# Mutating a minibinder against an HTH marR-type domain-containing protein

Target sequence: MIPKTLPPLLRSCWIKLNATFQNKVSKIGLTPDQYTALRWLMELERKTITQKDLKRLMFTDANTIAALVKRMEKHGLIERSRHPFDQRKKILKATAKGRRLYQRGREIAENLEQSLLQGFSPEEKNDFIRILMKANYYFSTESTED

Starting binder sequence: SKYSKAGQRRMATVYQYMKLINKAKTIKAKIKYVEGAIKAIEKFLKKAKNPDEREKLEEYLYMARETLEDLREEQ

Co-folded model of the target and the binder:
Amino acid sequence: MIPKTLPPLLRSCWIKLNATFQNKVSKIGLTPDQYTALRWLMELERKTITQKDLKRLMFTDANTIAALVKRMEKHGLIERSRHPFDQRKKILKATAKGRRLYQRGREIAENLEQSLLQGFSPEEKNDFIRILMKANYYFSTESTED
Amino acid sequence: SKYSKAGQRRMATVYQYMKLINKAKTIKAKIKYVEGAIKAIEKFLKKAKNPDEREKLEEYLYMARETLEDLREEQ
């Protein structure tokens, strides 16, 4: 029996979703974090995204994002280049391989969301997403260096 | 090849600002050059017609504005 309080419910839902997603995207050679990083790069295709930006977007620390970026570069999913207006920064771009795997990963993600919410009525789906967005807006985090 | 002669000159001007920013030794000097780059790119976007040139200029404008914000926070 799962306690009907916020932390155990959120943890259980996240673990189930992430485990299923990881199982599906591993078959195309991605981890969930690699897919999420590619999604940010692809959704902001015309926007320059630095490693610092990705750290902020993914709600993680500098060491974790550096390791993720290094592995993604090693696997040919992204490339780094110097920022044209600040050579201290590196900009990230998806490679052709990264873009192709993003497209496949997006289809998997969309199908998974559809499947996970299949037991909800249309009204329940709308309410669930709306309440999650409200929670995300009102949940505070510690100050970041933004 | 991609750009007209006018577009090539506009891009060359943007590249020159990048060099000036990179060479600058102080945050104040970097800010001055980035502000100059932004103003130049804004003027170029009023004139440029080629979609590829416009896309590149918009990308550079975004990056320059982010750089300006970051430099001001460091000051």
């Amino acid at each position: 029996m799962i306690p009907k309080t916020l932390p155990p419910l959120l943890r259980s839902c996240w673990i189930k979703l992430n485990a299923t997603f990881q199982n599906k995207v591993s078959k195309i050679g991605l981890t969930p974090d690699q897919y999420t990083a590619l999604r940010w790069l692809m959704e902001l295709e015309r926007k320059t995204i630095t490693q610092k930006d990705l750290k902020r977007l993914m709600f993680t620390d500098a060491n974790t994002i550096a390791a993720l970026v290094k592995r993604m570069e090693k696997h040919g999913l992204i490339e780094r280049s110097r920022h044209p207006f600040d050579q201290r920064k590196k900009i990230l771009k998806a490679t052709a391989k990264g873009r192709r795997l993003y497209q496949r990963g997006r289809e998997i993600a969309e199908n998974l969301e559809q499947s996970l919410l299949q037991g909800f009525s249309p009204e329940e789906k709308n309410d669930f997403i709306r309440i999650l967005m409200k929670a995300n807006y009102y949940f505070s985090t510690e100050s970041t260096e933004d | 090849s991609k750009y007209s002669k006018a577009g090539q000159r506009r891009m060359a001007t943007v590249y020159q600002y990048m060099k000036l920013i990179n060479k600058a030794k102080t945050i104040k000097a970097k800010i001055k050059y980035v502000e100059g780059a932004i103003k130049a790119i804004e003027k170029f976007l009023k004139k440029a017609k080629n979609p590829d040139e416009r896309e590149k200029l918009e990308e550079y404008l975004y990056m320059a504005r982010e750089t300006l914000e970051d430099l001001r926070e460091e000051q």

The target is an HTH marR-type domain-containing protein from Verrucomicrobiota, or possibly one domain of it. The 75-residue binder sets helices 1 and 3 against the target loop running from His83 to Lys89, with several side chains gathered around its Pro84 and Phe85. All structures and binding effects described here are computed, and none has been measured.

Mutations are always in the binder. Each variant is compared with the baseline, the best design up to that point.

## The edges of the interface

Binder Glu74, on helix 3, forms a salt bridge with target Arg88 but lies near the like-charged Asp86. What does p.Glu74Thr do?

Prediction: The mutation is predicted to be harmless, and the baseline stays. Thr74 has no lasting target contact, and binder Glu66 is no longer near target Asp53. Losing attraction and repulsion together may roughly balance out.

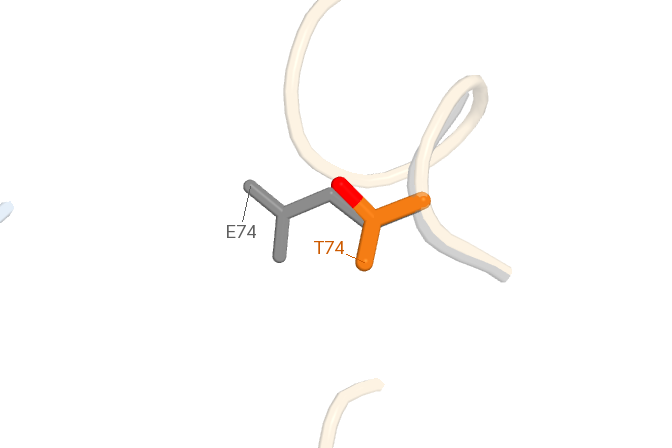
The site of p.Glu74Thr, with the old binder laid onto the new pose, shows the old side chain in gray and the new in orange; target residues, blue in close-ups, are too distant to appear. In every panel, a dashed line is a polar contact in that particular model; a bond that most other predictions lack is treated as absent in the text.

Binder Asn22, on helix 1, hydrogen-bonds to target Gln87, while Ala64 on helix 3 touches target Phe85 and Glu74 pairs with target Arg88. What follows from combining p.Asn22Pro, p.Ala64Leu and p.Glu74Leu?

Prediction: The set is predicted to be very harmful, and no reliable binding arrangement emerges. Proline may disrupt the helix and leucine may crowd target Phe85, but their effects cannot be separated.

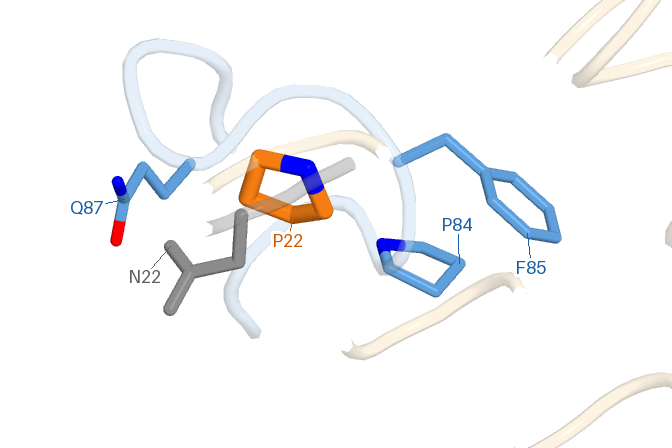
The p.Asn22Pro site appears with target Pro84, Phe85 and Gln87.

On helix 3, binder Glu59 makes a salt bridge with target Lys93. How does p.Glu59Gln fare?

Prediction: Removing the charge is predicted to be harmless. Gln59 gives up the bridge and only grazes target Lys47, suggesting that this ion pair contributes little.

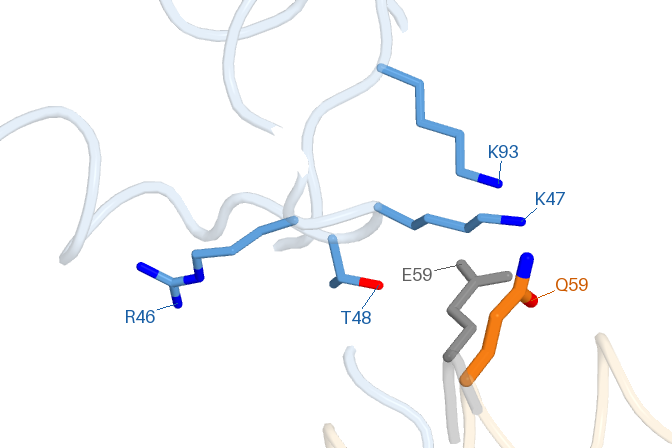
Target Arg46, Lys47, Thr48 and Lys93 are shown around p.Glu59Gln.

What if p.Glu59Val replaces that same partner of target Lys93 with a branched, nonpolar residue?

Prediction: This too is predicted to be harmless, although Val59 makes no consistent contact. Salt bridges exposed to water often yield little net benefit, which could explain both results. The baseline keeps Glu59.

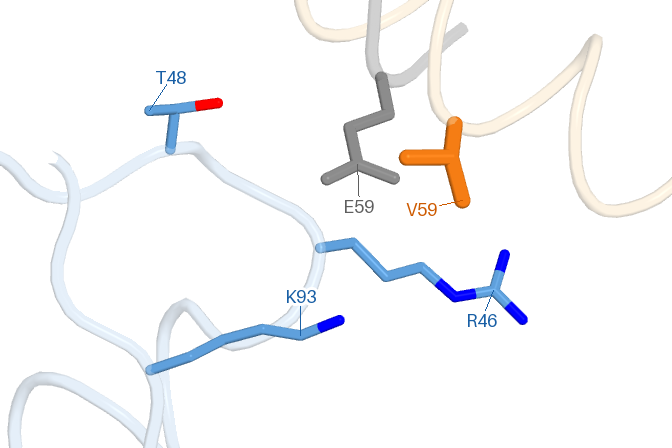
Target Arg46, Thr48 and Lys93 are shown around p.Glu59Val.

## The middle of helix 3

Binder Met63 rests against target Thr48, His83, Pro84 and Phe85. What is the effect of p.Met63Lys?

Prediction: Lysine is predicted to be harmful here. It still reaches target His83, Pro84 and Phe85 but loses Thr48. Though similarly long and flexible, it probably suits this sheltered spot less than methionine because its charge favors water.

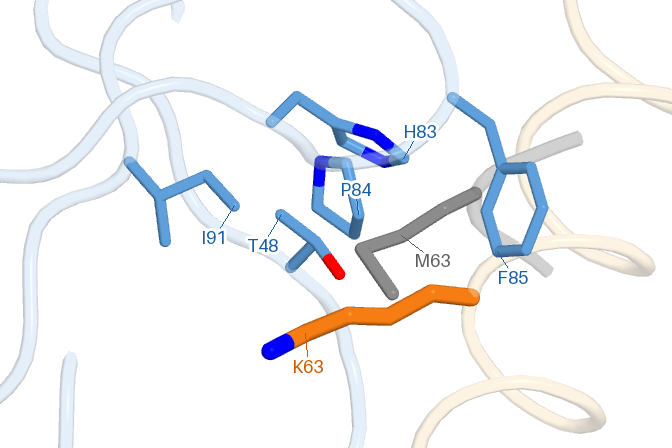
The p.Met63Lys site appears with target Thr48, His83, Pro84, Phe85 and Ile91.

Next door, binder Tyr62 only brushes target Thr48. What happens with p.Tyr62Gln?

Prediction: The mutation is predicted to be helpful and enters the baseline. Gln62 lies against target Lys47. Binder Glu66 now meets target Arg46 and Lys47, hydrogen-bonds to the Lys47 backbone and is clear of target Asp53, while binder Met63 loses target His83. The slimmer side chain may let helix 3 settle against this second target loop.

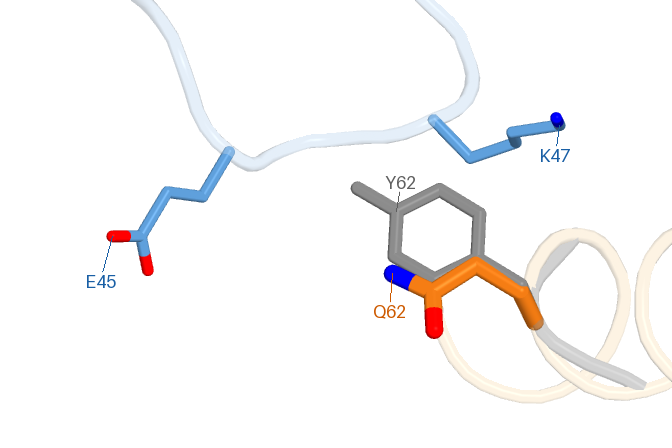
With the old binder laid onto the new pose, p.Tyr62Gln is shown beside target Glu45 and Lys47.

## Outlying positions and helix 1

Binder Asp52, early in helix 3, has no regular partner on the target. Does p.Asp52Glu alter anything?

Prediction: The longer acid is predicted to be harmless and is not adopted. Glu52 finds no partner either, as expected of a position outside the interface.

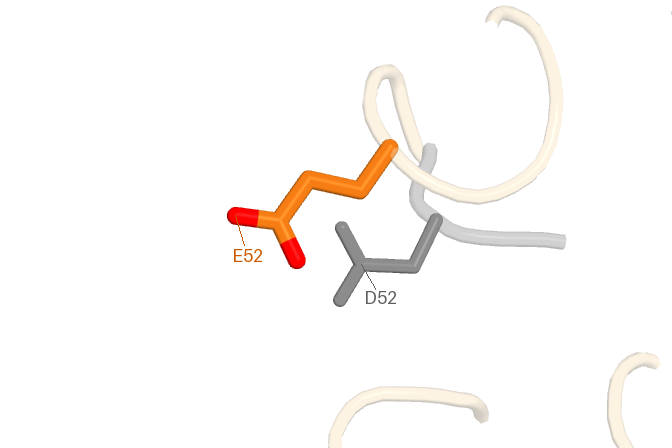
The p.Asp52Glu site has no target residue near enough to draw.

Binder Ala12, on helix 1, also lacks a stable target contact. What does p.Ala12Leu do?

Prediction: The added bulk is predicted to be harmless, leaving the baseline as it is. Leu12 does not engage the target, so its extra nonpolar surface presumably goes unused.

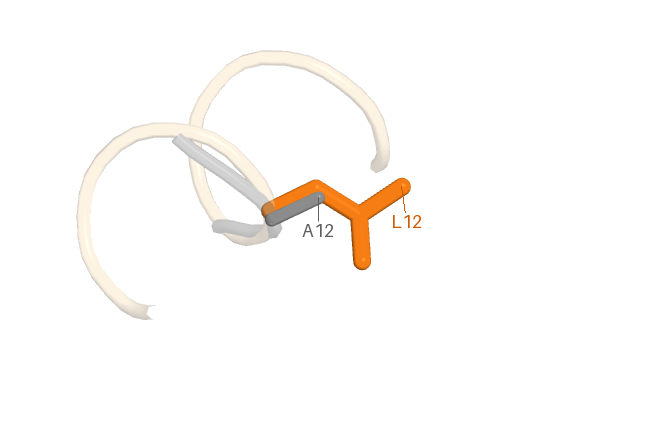
The p.Ala12Leu site is shown with no target residue in drawing range.

Further along helix 1, binder Val14 makes no sustained target contact. How does p.Val14Ile fare?

Prediction: It is predicted to be harmless and is not carried forward. Ile14 does reach target Phe85, but that added contact is apparently too little to matter alone.

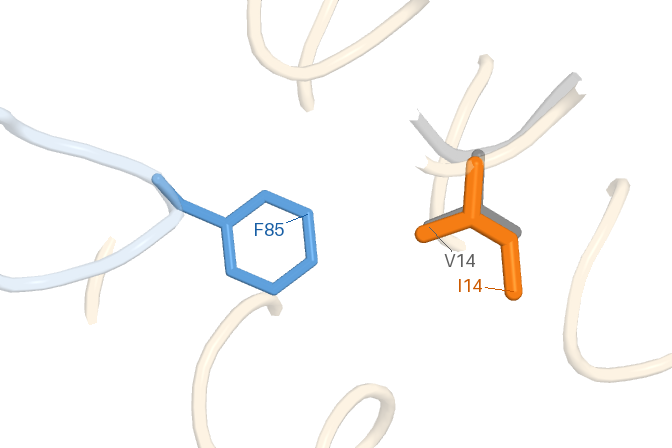
Target Phe85 is shown beside p.Val14Ile.

## Across the two target loops

In the current baseline, binder Ile21 touches target Phe85, and Asn22 rests on target Gln87 and hydrogen-bonds to its backbone and that of Pro84. Binder Glu66 contacts target Arg46 and hydrogen-bonds to Lys47 and Thr48. What comes of p.Ile21Val, p.Asn22Asp and p.Glu66Ser together?

Prediction: The variant is predicted to be harmful. Val21 keeps target Phe85 and Asp22 hydrogen-bonds to target Gln87, but Ser66 merely skims target Lys89. Binder Tyr60 loses target Phe85 and Asp70 loses target Arg46, although Ala37 gains target Phe85 and Met63 gains target His83 and Ile91. Losing the Glu66 hydrogen bonds is a plausible cause, though it is not isolated.

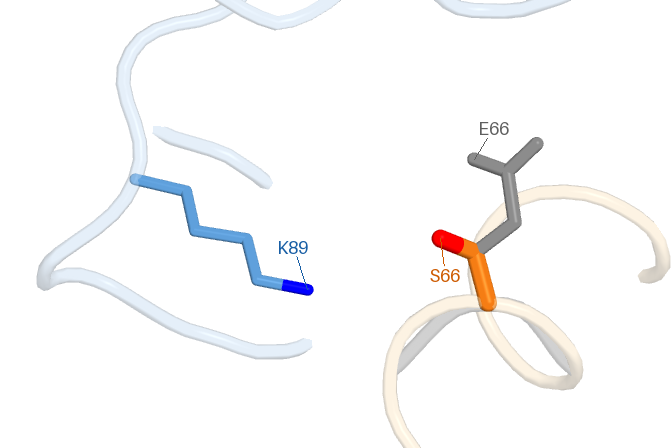
With the old binder laid onto the new pose, p.Glu66Ser appears near target Lys89.

Binder Tyr60 and Met63 both cover target Pro84 and Phe85, and Met63 also meets target Thr48. Glu74 has no firm contact in this baseline. What do p.Tyr60Glu, p.Met63Asp and p.Glu74Arg do?

Prediction: Together they are predicted to be very harmful, and the binder cannot be placed with confidence. Putting acids against the target's nonpolar rings probably sacrifices packing and buries charge.

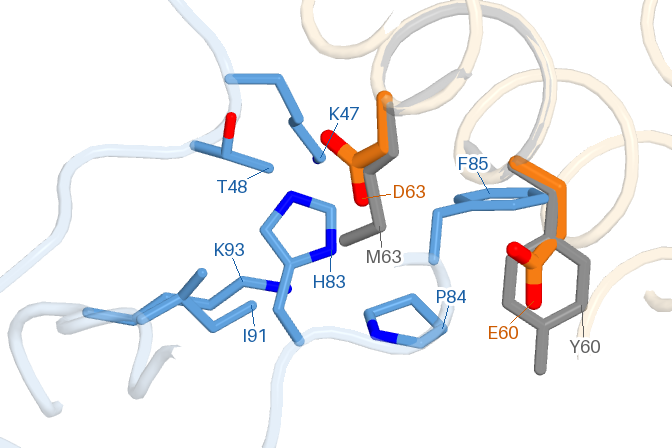
The variant is laid onto the earlier pose to show p.Met63Asp and p.Tyr60Glu with target Lys47, Thr48, His83, Pro84, Phe85, Ile91 and Lys93.

Binder Glu66 holds the target's Arg46 to Thr48 stretch, Thr67 touches target Phe85, and Asp70 pairs with target Arg46. How does the binder respond to p.Glu66Trp, p.Thr67Leu and p.Asp70Tyr?

Prediction: This combination is predicted to be severely harmful, with no dependable model of the complex. Both acids are gone and every replacement is larger, so lost polar bonds and crowding may each contribute.

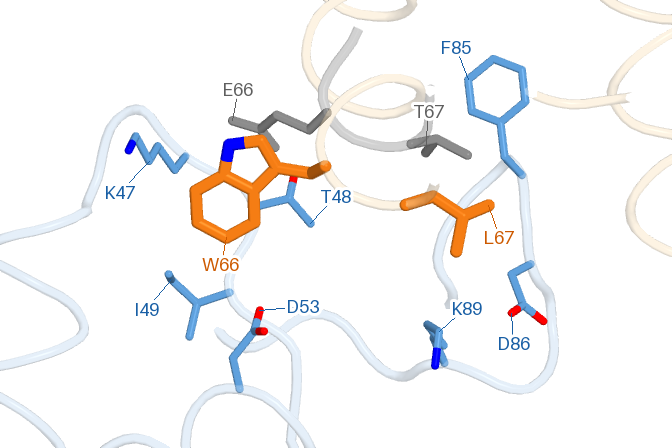
Target Lys47, Thr48, Ile49, Asp53, Phe85, Asp86 and Lys89 surround p.Glu66Trp and p.Thr67Leu.

Binder Glu59 and Gln62 lean on target Lys47, Glu59 also pairs with target Lys93, and Tyr60 meets target Pro84 and Phe85. What about p.Glu59Arg, p.Tyr60Glu and p.Gln62His?

Prediction: The trio is predicted to be very harmful. Arg59 only grazes target Arg46, His62 brushes target Lys47 and Thr48, and Glu60 retains just target Phe85. Binder Met63 regains target His83, but Glu66 lets go of target Arg46 and Lys47. Since neutral replacements of Glu59 are tolerated, the lost bridge is a less likely cause than the new charges or the loosened hold on that loop.

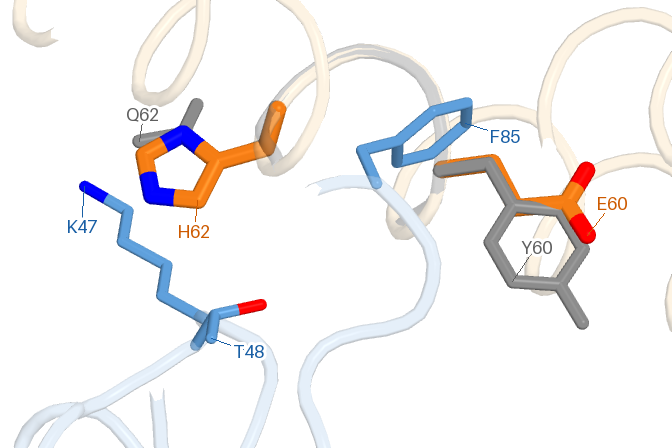
With the old binder laid onto the new pose, p.Gln62His and p.Tyr60Glu appear with target Lys47, Thr48 and Phe85.

Binder Glu74 has no persistent target partner in the baseline. What does p.Glu74Tyr do alone?

Prediction: Tyrosine is predicted to be harmful. It makes no persistent contact either, so the contacts do not explain the result. Threonine is tolerated here in the starting design, which argues against charge loss alone.

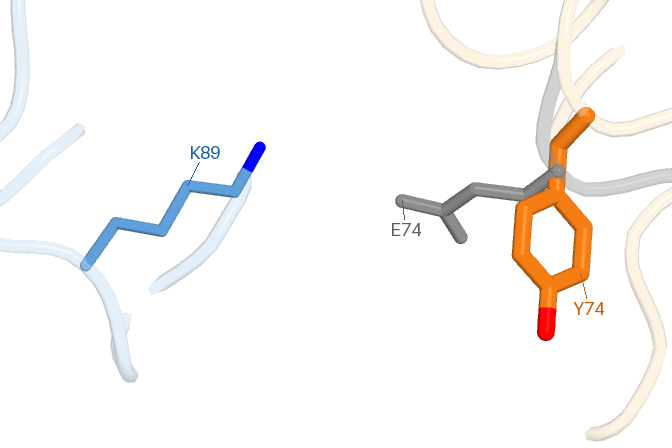
Target Lys89 is shown near p.Glu74Tyr.

Binder Met63 spans target Thr48, Pro84 and Phe85, Glu66 bonds to target Lys47 and Thr48, and Thr67 borders target Phe85. What results from p.Met63Asn, p.Glu66Gln and p.Thr67Tyr?

Prediction: These mutations are predicted to be strongly harmful, leaving the binder's placement uncertain. Asparagine offers less nonpolar surface, glutamine lacks the charge and tyrosine may not fit. Any of these could be responsible.

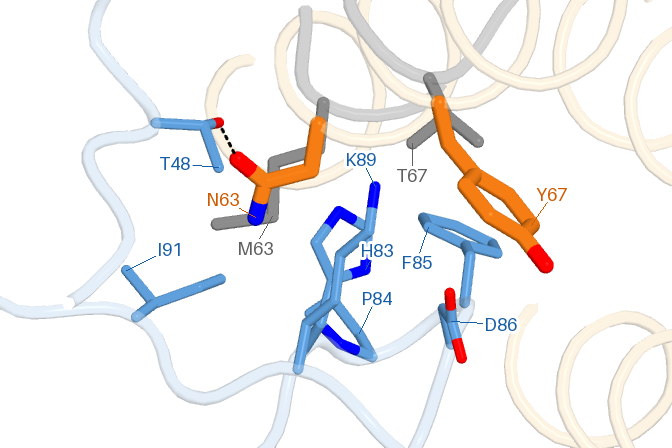
The p.Met63Asn and p.Thr67Tyr sites appear with target Thr48, His83, Pro84, Phe85, Asp86, Lys89 and Ile91.

Binder Gln62, Glu66 and Asp70 all engage the target's Arg46 to Thr48 stretch. How do p.Gln62His, p.Glu66Phe and p.Asp70Gly fare together?

Prediction: The variant is predicted to be very harmful, and no trustworthy bound structure results. A phenylalanine side chain cannot reproduce glutamate's hydrogen bonds, nor can glycine form a salt bridge, so the hold on this loop probably fails.

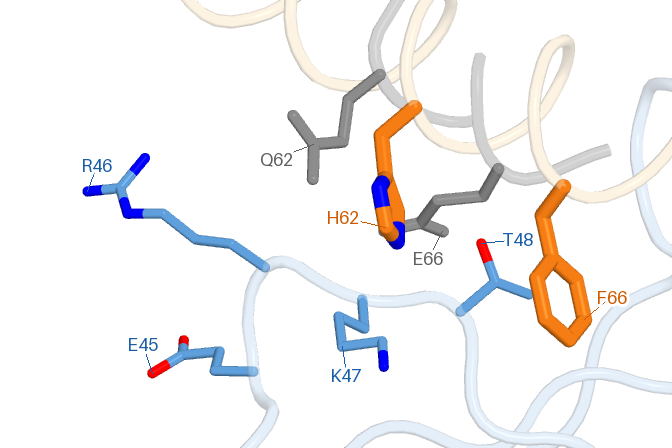
Target Glu45, Arg46, Lys47 and Thr48 are shown with p.Gln62His and p.Glu66Phe.

## The pocket around target Phe85

Binder Met18, on helix 1, lies against target Pro84 and Phe85, Ala64 touches the same Phe85, and Glu74 has no settled contact. What is the effect of p.Met18Val, p.Ala64Phe and p.Glu74Asp?

Prediction: The set is predicted to be highly harmful, with no reliable docking arrangement. Valine may fall short of the target's rings, while phenylalanine may occupy the space that target Phe85 needs. Neither is tested alone.

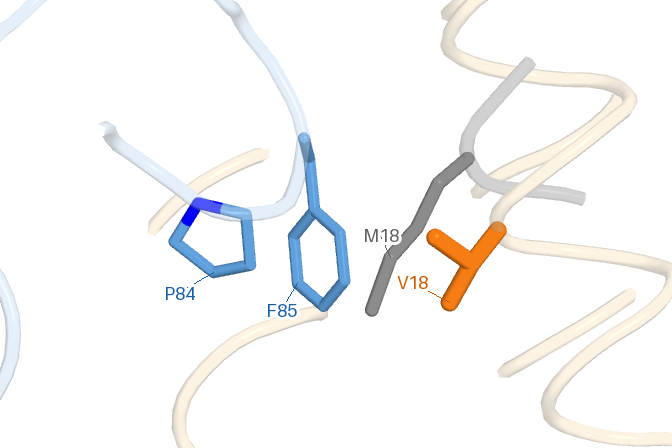
The p.Met18Val site appears with target Pro84 and Phe85.

Binder Val14 and Gln16, on helix 1, make no lasting target contact, while Thr67 rests against target Phe85. What happens with p.Val14Ile, p.Gln16Arg and p.Thr67Gly?

Prediction: The combination is predicted to be very helpful and becomes the baseline. Ile14 reaches target Phe85, Arg16 has no regular partner, and Gly67 lightly touches target His83. Binder Asn22 loses its hydrogen bonds to the target backbone, and binder Lys30 comes near the like-charged target Arg88.

Removing the threonine side chain may let the target loop sit differently, with Ile14 supporting its ring. Because p.Val14Ile alone makes little difference, the gain seems to need at least one of the other mutations, but neither can be credited individually.

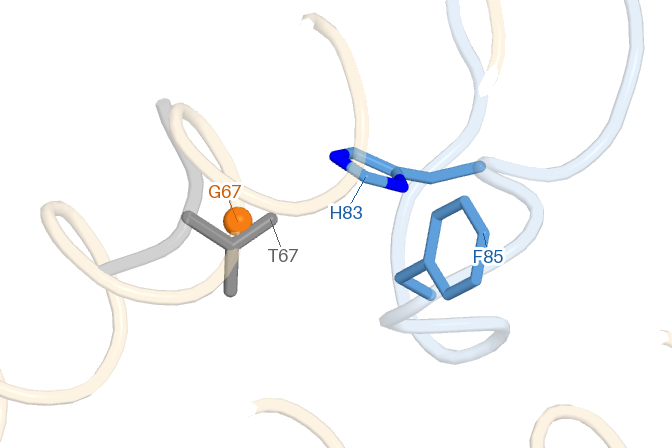
Target His83 and Phe85 are shown beside p.Thr67Gly.

## The interface as a whole

The best design overall carries p.Val14Ile, p.Gln16Arg, p.Tyr62Gln and p.Thr67Gly. It is predicted to be far better than the start, and its interface is modelled with confidence.

Final binder sequence: SKYSKAGQRRMATIYRYMKLINKAKTIKAKIKYVEGAIKAIEKFLKKAKNPDEREKLEEYLQMAREGLEDLREEQ

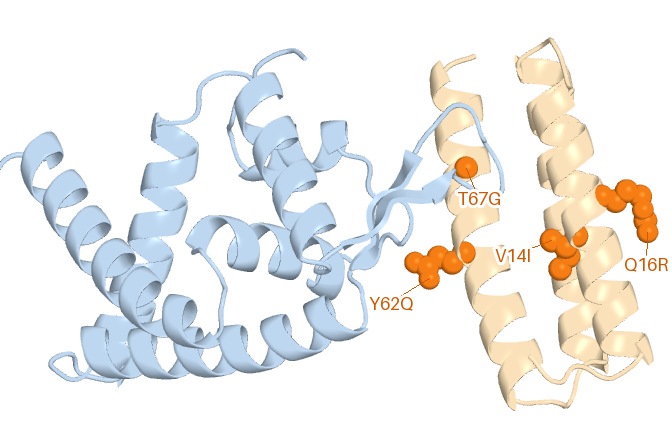
The whole final complex shows the target in pale blue and the binder in pale orange, with side chains that differ from the start as orange spheres.

The predictions favor a largely nonpolar pocket for target Phe85, lined by binder Ile14, Met18, Ile21, Ala37, Tyr60, Met63 and Ala64, with both methionines also covering target Pro84. Small residues appear to suit binder positions 64 and 67, although that evidence comes only from combined mutations.

Against the target's Glu45 to Thr48 loop, they favor polar side chains. Binder Gln62 hydrogen-bonds to the backbone of target Glu45, Glu66 bonds to target Lys47 and Thr48, and Asp70 forms salt bridges with target Arg46 and Lys89. The outer salt bridges appear dispensable, since binder position 59 accepts glutamine or valine and position 74 accepts threonine.

The predictions disfavor lysine at binder position 63 and tyrosine at 74. They also disfavor combinations that put charge into the pocket, add bulk at 64 or 67, place proline at 22, or remove the acids at 66 and 70.